The target is a bacterial DUF86 domain-containing protein.

Target sequence: MAGATGRSVATGRDHRREPREVGVPGAGVVKVKLDYSSLENAFAQLQRSFDYLHGDLARMDPDLREQFRAATIQAFEFTYELAVKMIQRQLAQIAANPDALRMMDFADQMRDAADAGIIREALSYVRYRELRNKTSHTYDVDRAEETVLMIDEFLRDMRFLLQELSKRNP

Starting minibinder sequence: MIDEHTEEGMKLEHRIYDKIESGIELIMAGKNEEARRDLEEVLEEAIRKDFSQVAQNWIRALLRWLAK

Backbone model:
């Protein structure tokens, strides 16, 4: 059995680096302030569409309900794409080897993002990716409730992600 | 064509959806003629700016509801 045990990574004792140099080149680390405003706007549109889908107009009129559902699905797909891009950009700023990051599969990237505290749980994002892949232009009334529950959970994860992006990019 | 990642693109998105929401509020208040006029104006702007087919479909569905 090859000795793949014993990883002494990150044994660094408390290295008190002054937190004032974020974004200033000096120790070989360059931090770029990420612009997450597109994700904020996409999140707001998703929340809006989701609220109208569950509002009185959607209950009163099947045509409006279908339009709000289509808008919600499209807003979910757009917000998901922006979220993954922002997650990957934020992770790349802390990765020791950004080139290796680009070669990782999606689930491993999300695991690294969760380990870094950028997202709450990697498996949730794998489920969101599966949902995104299934939602392209299918109006499946029988699956509307399950889709709604996952989008509600996704909205909570977007709030967490936006808070983390805000903390890391003041 | 305004890039939606620019400040101008984000302002257009906010304006269009604010107007749609305002039209919905007018509908809920029973002010159907005012809602129809405002929603027709925002549809024209969305078409002219080549803004979001989803937003245009929202407005068209609201206008169809108002025509009932």
């Amino acid at each position: 059995m090859a000795g793949a045990t014993g990883r002494s990574v990150a044994t660094g004792r408390d290295h008190r680096r002054e937190p004032r140099e974020v974004g200033v080149p000096g120790a070989g680390v360059v931090k770029v302030k990420l612009d997450y405003s597109s994700l904020e706007n996409a999140f707001a549109q998703l929340q809006r569409s989701f609220d109208y889908l569950h509002g009185d107009l959607a209950r009163m009129d099947p045509d409006l309900r279908e339009q709000f559902r289509a808008a919600t699905i499209q807003a979910f797909e757009f917000t998901y794409e922006l979220a993954v891009k922002m997650i990957q950009r934020q992770l790349a700023q802390i990765a020791a080897n950004p080139d290796a990051l680009r070669m990782m599969d999606f689930a491993d990237q999300m695991r690294d993002a969760a380990d870094a505290g950028i997202i709450r749980e990697a498996l949730s994002y794998v489920r969101y990716r599966e949902l995104r892949n299934k939602t392209s232009h299918t109006y499946d009334v029988d699956r509307a409730e399950e889709t709604v529950l996952m989008i509600d959970e996704f909205l909570r994860d977007m709030r967490f992600l936006l808070q983390e992006l805000s903390k890391r990019n003041p | 064509m305004i890039d939606e990642h620019t400040e101008e693109g984000m302002k257009l998105e906010h304006r269009i959806y604010d107007k749609i929401e305002s039209g919905i509020e007018l509908i809920m208040a029973g002010k159907n003629e005012e809602a129809r006029r405002d929603l027709e104006e925002v549809l024209e702007e969305a078409i002219r700016k080549d803004f979001s087919q989803v937003a245009q479909n929202w407005i068209r569905a609201l206008l169809r509801w108002l025509a009932k």

The structures described here and the effects of every sequence change are computed predictions, not measurements.

The first variant carries L62R, in helix 3 of the binder. The starting design, which serves as the reference, cannot be placed reliably on the target, so L62 has no contacts to report. Computed binding goes down, and the replacement is dropped. The variant's placement is also uncertain, which leaves no structural explanation for the cost of exchanging this leucine for a charged residue.

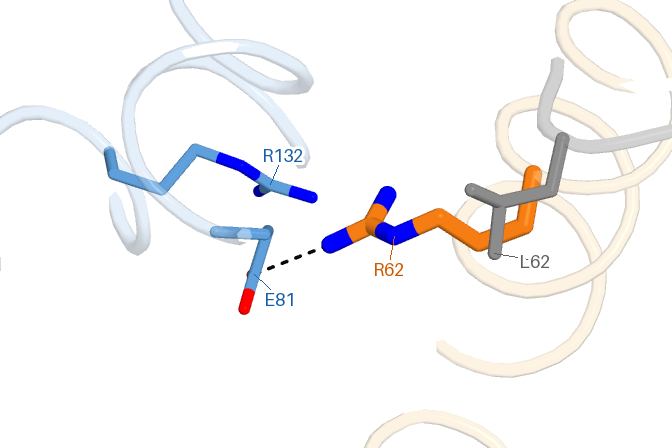
L62R is shown with the old binder laid onto the new pose, the old side chain in gray, the new one in orange, and target residues E81 and R132 in blue. Each close-up shows one of several predicted models, with close polar atoms joined by dashes; some don't hold up in repeat predictions, and the text doesn't count them.

E21F replaces a glutamate in binder helix 1 with an aromatic residue. With the reference's position unsettled, E21 has no assignable partners. The variant comes out far ahead in the prediction and becomes the reference. The binder now takes a defined pose, with F21 lying against target Q45, R48 and Y52. The ring probably suits this helical surface because it can cover both the tyrosine and the nonpolar stems of the glutamine and arginine, where a carboxylate would be costly to bury.

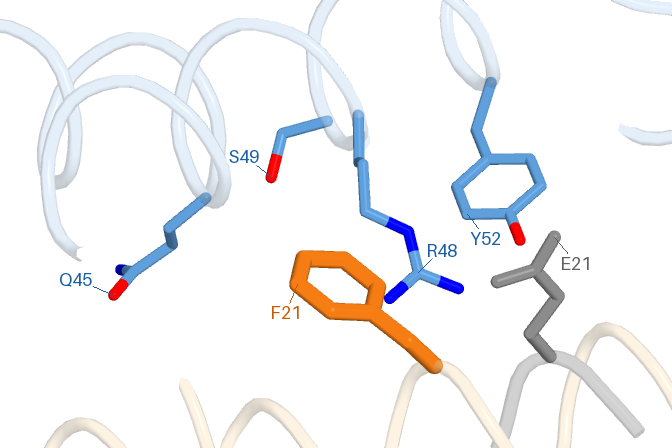
The E21F replacement appears with target residues Q45, R48, S49 and Y52.

Near the start of binder helix 1, E4Y changes a glutamate that sits close to the like charge of target E81. Computed binding is essentially unchanged, and E4 stays. The tyrosine rests against target E81 and L82. Trading a possible repulsion for a packing contact brings no net benefit, which suggests that this end of the helix contributes little.

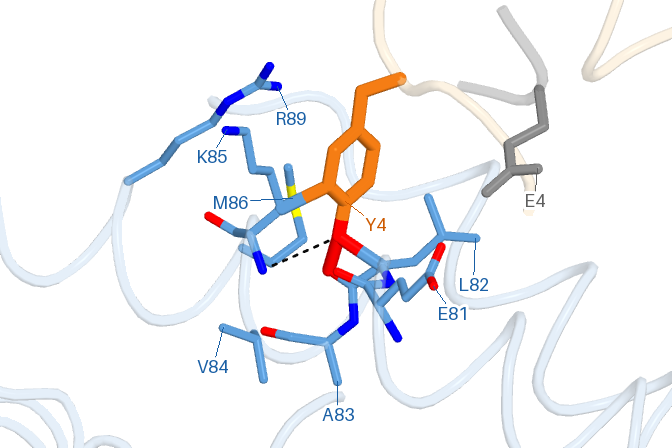
E4Y is shown with the old binder laid onto the new pose, near target residues including E81, L82, K85 and R89.

N57T alters a residue of binder helix 3 that only grazes target Q67. This variant scores below the reference and is set aside. The threonine makes fuller contact with Q67, but binder V54 loses its packing against target A71. One reading is that the beta-branched side chain, a modest helix former, disturbs the way the preceding turn sits on the target.

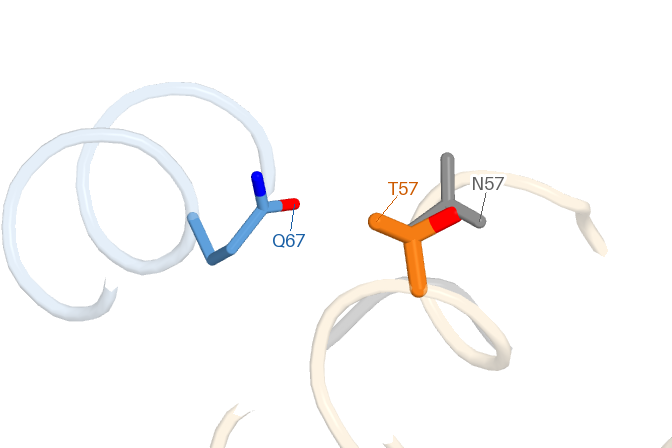
Binder position 57, changed by N57T, is drawn beside target Q67.

In binder helix 1, M10I puts a branched side chain in place of a flexible methionine that contacts target S38. The prediction puts the two designs about level, so the reference keeps M10. The isoleucine lies against target F78 instead, and binder H14 also reaches that ring. The new contacts appear to be worth about as much as the old arrangement.

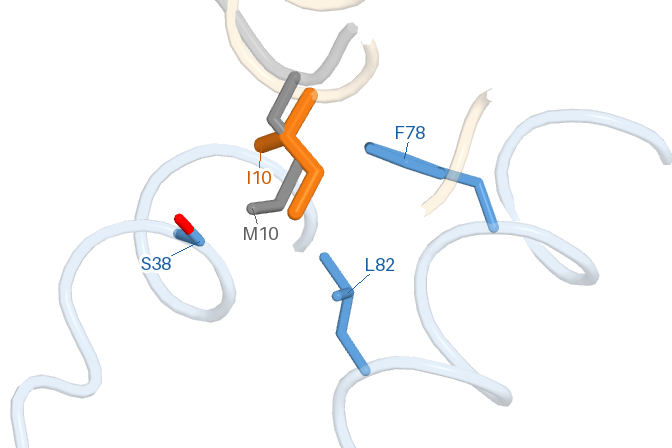
The view of M10I includes target residues S38, F78 and L82.

One turn along, E13D shortens a binder glutamate that hydrogen-bonds to target Q45 and leans on target F78. Expected affinity hardly moves, and the replacement is not carried forward. The aspartate loses the hydrogen bond and only brushes F78, while binder M10 comes away from target S38. These interactions seem dispensable, perhaps because water can satisfy the polar groups just as well.

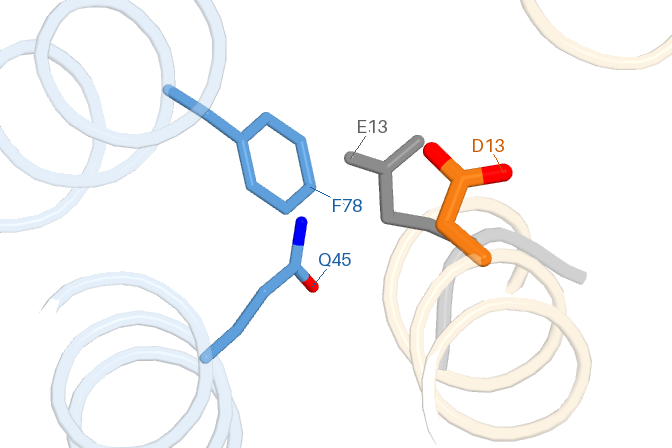
E13D is pictured with target Q45 and F78.

A61R introduces a long, charged side chain in binder helix 3, where alanine sits against target Q67. The variant scores about the same as the reference, which retains A61. The arginine makes only marginal contact with Q67, and the binder adopts a different pose. The level outcome may therefore reflect a rearrangement around a flexible side chain, and it does not show that the original pose has room to spare.

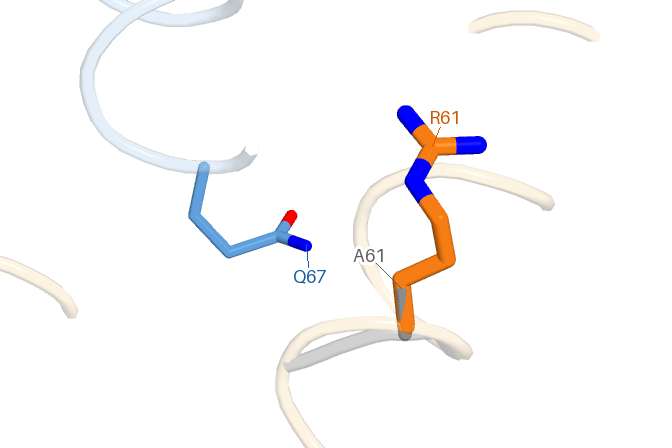
A61R is shown next to target Q67, with the old binder laid onto the new pose.

At the same position, A61Y exchanges the methyl group facing target Q67 for a phenol-bearing side chain. Computed binding goes down sharply, and alanine is kept. The binder can no longer be placed with confidence, so no contacts can be trusted for Y61. A plausible cause is that helix 3 passes too close to the target for a rigid ring, which cannot bend aside as arginine can.

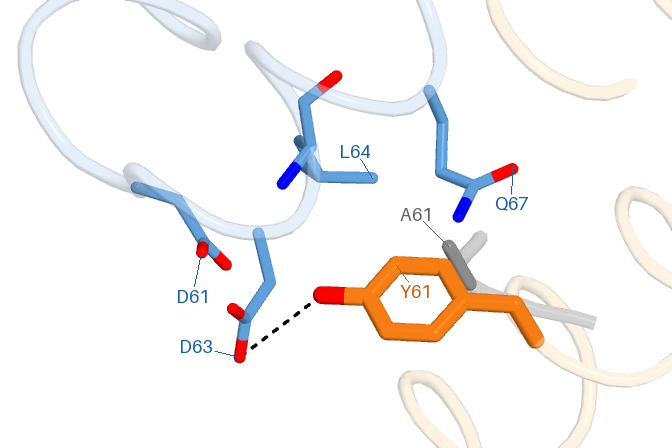
Target residues D61, D63, L64 and Q67 are drawn around the A61Y replacement.

R64N removes a positive charge late in binder helix 3, where arginine forms a salt bridge with target D63. No real change in affinity is predicted, and R64 remains. The asparagine finds no consistent partner on the target, and binder H14 loses its contact with target N41. The salt bridge apparently adds little, as is common for ion pairs that compete with surrounding water.

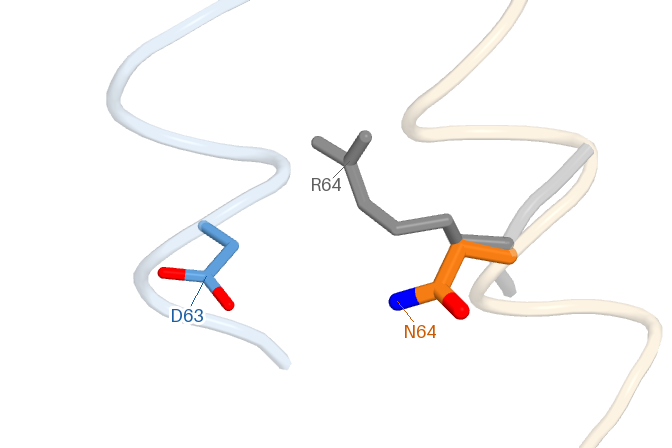
R64N is displayed alongside target D63.

R64K keeps the charge of that same binder arginine, the partner of target D63, but carries it on an amine. This variant also finishes level in the prediction and is not adopted. The lysine only just reaches D63, without reproducing the salt bridge. Taken with the asparagine result, this suggests that position 64 accepts different polar residues whether or not they pair with the target.

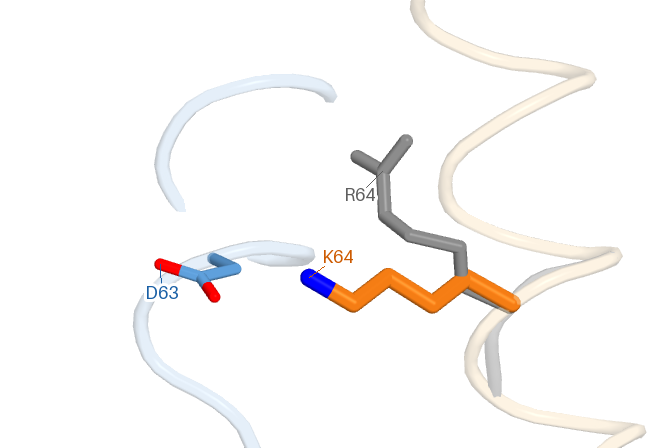
The close-up shows R64K and target residue D63.

At the binder's C terminus, K68R replaces a loop lysine that forms a salt bridge with target D61. Computed binding holds steady, and the reference keeps its lysine. The arginine makes the same bridge, so the two basic residues look interchangeable here. Because both are positive, the comparison does not tell whether the charge itself is needed.

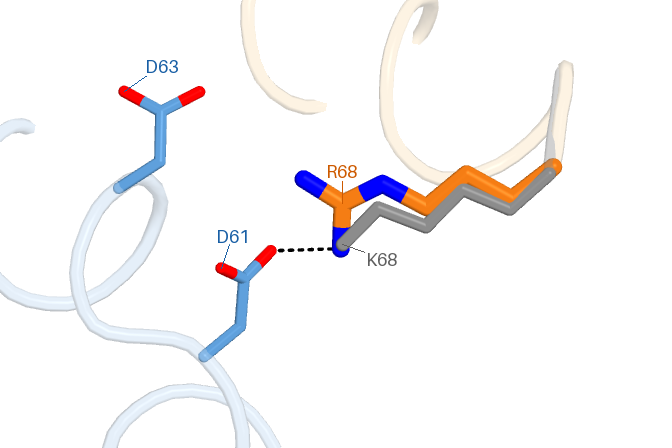
K68R appears with the target aspartates D61 and D63.

A61I places a branched aliphatic residue at the binder alanine that contacts target Q67. It is predicted to diminish binding greatly and is rejected. As with tyrosine, no dependable pose emerges. Isoleucine carries its bulk close to the backbone, so the result fits the idea of a tight approach that excludes stiff, bulky groups, even hydrophobic ones. Flexible arginine is tolerated, but with a change of pose.

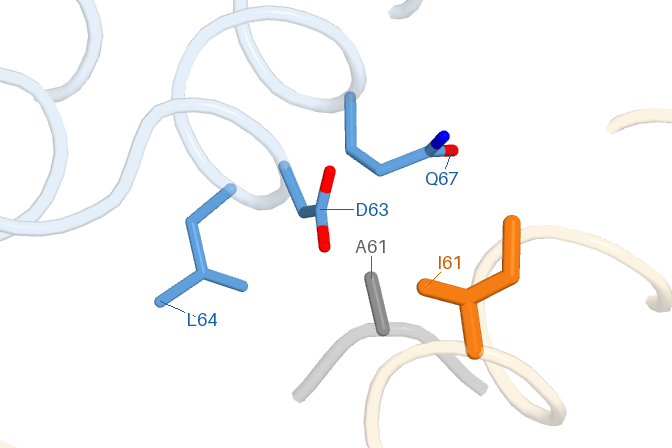
A61I is seen with target D63, L64 and Q67.

I24F enlarges a hydrophobic residue of binder helix 1 that nestles against target Y52 and F68. The variant scores far below the reference, so I24 stays. The phenylalanine still touches both rings and extends to target L57. Elsewhere, binder F21 gains contact with target S49, while binder I27 loses its hold on L57. The larger side chain probably overfills a space that isoleucine already fits, displacing its neighbors even as it reaches more of the target.

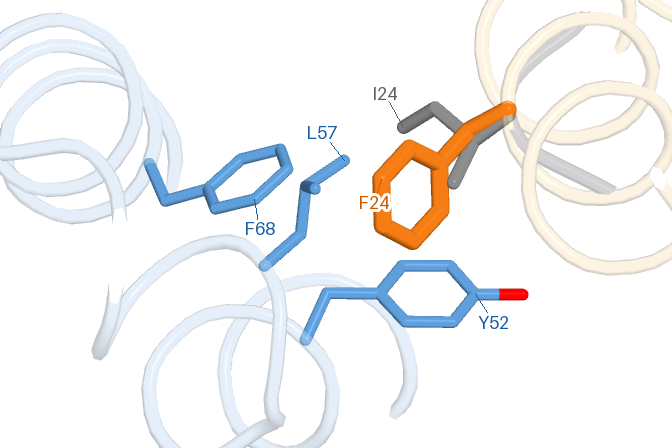
The I24F replacement is drawn among target residues Y52, L57 and F68.

Next along the helix, E25K reverses the charge of a binder glutamate that hydrogen-bonds to target Y52. Predicted affinity is about the same, and E25 is retained. The lysine merely skims Y52, and binder F21 picks up a contact with target S49. Either the hydrogen bond is worth little or the adjustment around F21 makes up for it.

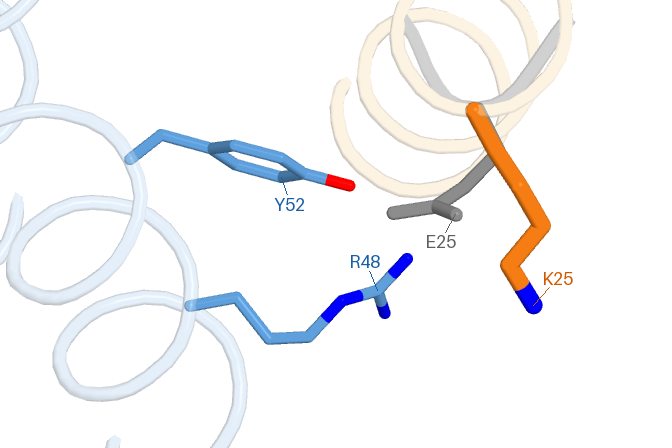
E25K is shown with target R48 and Y52.

W58L puts a smaller, aliphatic residue in binder helix 3, where tryptophan lies against target Q67, F68 and A71. Computed binding goes up by a large margin, and this variant, which also carries E21F, becomes the reference. The leucine keeps Q67 and F68 but gives up A71. Binder E13 now packs against target Q45, and binder L62 no longer contacts target F68. The contacts alone do not account for so large a gain. Possibly the indole is too big for the site, and leucine lets both helices settle better while preserving a nonpolar surface.

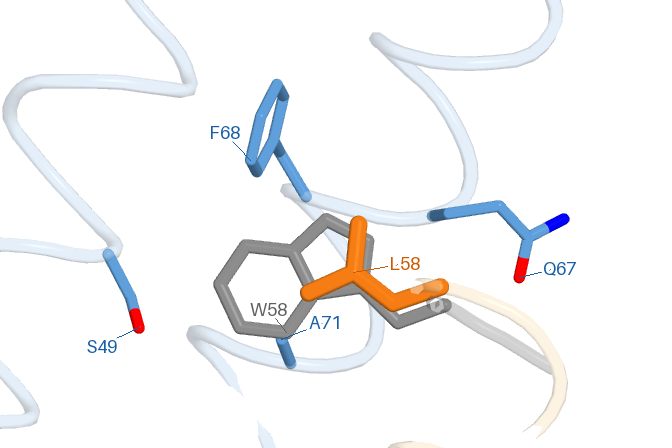
W58L is pictured with target residues S49, Q67, F68 and A71.

L58H changes that new binder leucine, which rests on target Q67 and F68, to a polar ring. The replacement is expected to reduce affinity severely, and leucine is kept. The histidine touches the same target residues. Binder D18 gains a salt bridge with target R48 and binder F21 reaches target S49, but binder V54 separates from target A71, as it does with N57T. The likely penalty is burial of polar ring nitrogens beside F68, perhaps compounded by poorer seating of helix 3.

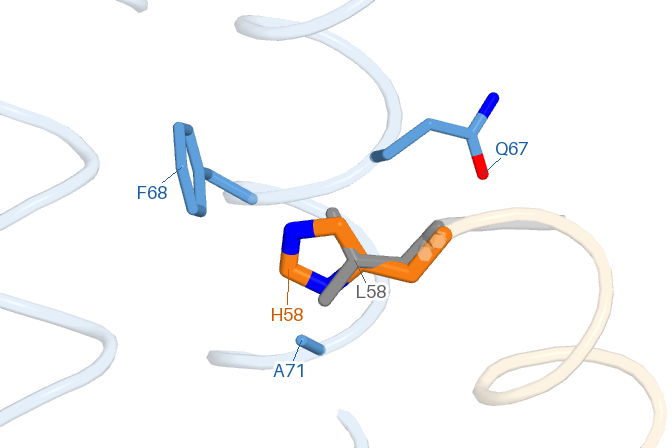
The view of L58H includes target Q67, F68 and A71.

Toward the end of binder helix 3, W65F trims an aromatic residue that covers target L57, D61 and L64. The variant comes out neither ahead nor behind in the prediction, and W65 stays. The phenylalanine maintains those contacts and adds target M60. A smaller ring seems sufficient for this patch, with no evident need for the indole's extra area or its hydrogen-bond donor.

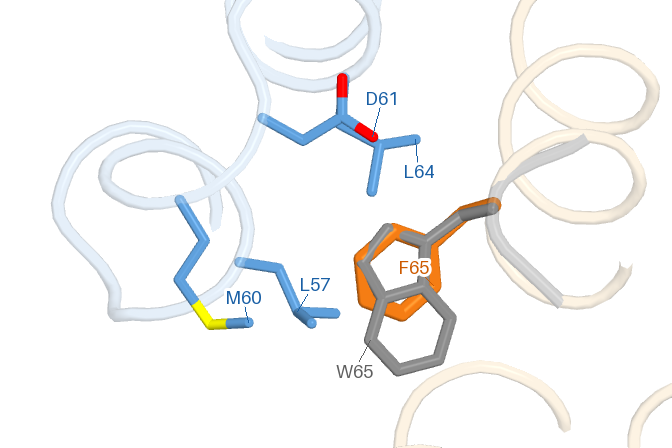
W65F is drawn with target residues L57, M60, D61 and L64.

E25L makes a position in binder helix 1 nonpolar. In the current reference, the glutamate there forms a salt bridge with target R48 as well as a hydrogen bond to target Y52. Computed binding shows no appreciable shift, and the reference stands. The leucine has only a glancing contact with Y52, and binder M28 loses its packing against target L57. Since acidic, basic and nonpolar residues perform alike, the polar interactions at position 25 probably contribute little overall.

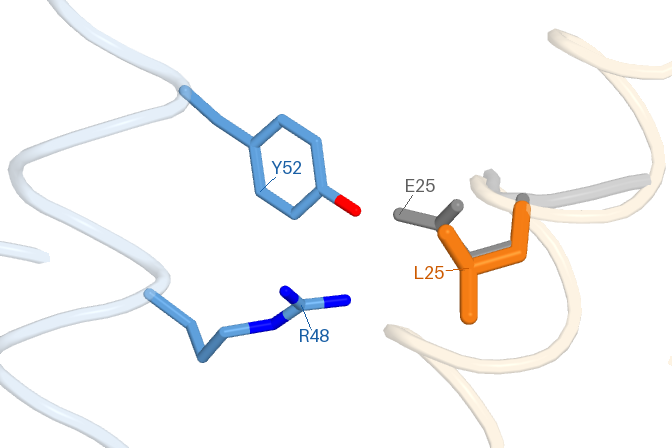
E25L appears beside target R48 and Y52.

The best design of the series combines E21F and W58L. It scores far above the starting design, and its interface is predicted with confidence.

Final minibinder sequence: MIDEHTEEGMKLEHRIYDKIFSGIELIMAGKNEEARRDLEEVLEEAIRKDFSQVAQNLIRALLRWLAK

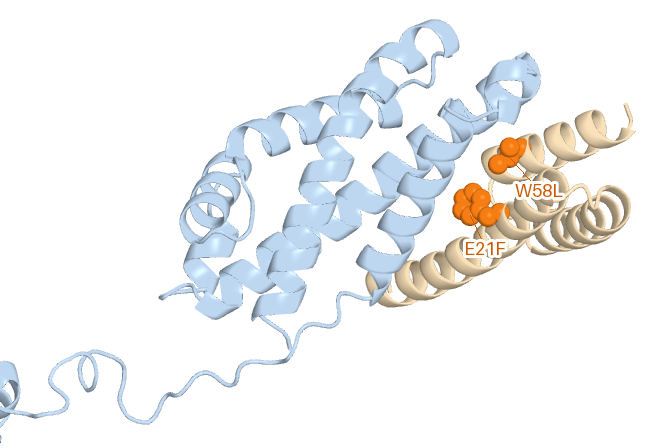
The whole final complex is shown with the target in pale blue, the binder in pale orange, and the side chains changed by E21F and W58L as orange spheres.

The predictions favor a binder that presents well-sized nonpolar side chains from helices 1 and 3 to the target's mostly helical surface around Y52, Q67 and F68. At binder position 21, they favor phenylalanine over glutamate, with the ring against target Q45, R48 and Y52. Position 58 does best with leucine against target Q67 and F68, well ahead of both the larger tryptophan and the polar histidine. Position 24 prefers isoleucine to phenylalanine beside target Y52 and F68, and alanine at position 61 is the only residue tried there that preserves the pose against target Q67.

Around this core, predicted binding is more forgiving. Either tryptophan or phenylalanine serves at binder position 65, and either lysine or arginine at 68. Positions 4, 10, 13, 25 and 64 tolerate the replacements tried, one at a time, even where a hydrogen bond or salt bridge disappears. Other modelled contacts, including binder Y17 with target Q45, binder I27 and M28 with target L57, and binder S52 and V54 with target Q74, are not tested by direct replacement.

The predictions argue against rigid or branched bulk at binder position 61, a larger ring at 24, a polar or oversized residue at 58, and threonine at 57. Arginine at 62 is also disfavored, though only in a background with no reliable pose. Packing of binder V54 on target A71 and of binder I27 on target L57 may be worth preserving, since their loss accompanies lower computed binding. Overall, the predictions reward a close hydrophobic fit at the center of this site more than extra contacts or charge pairs around it.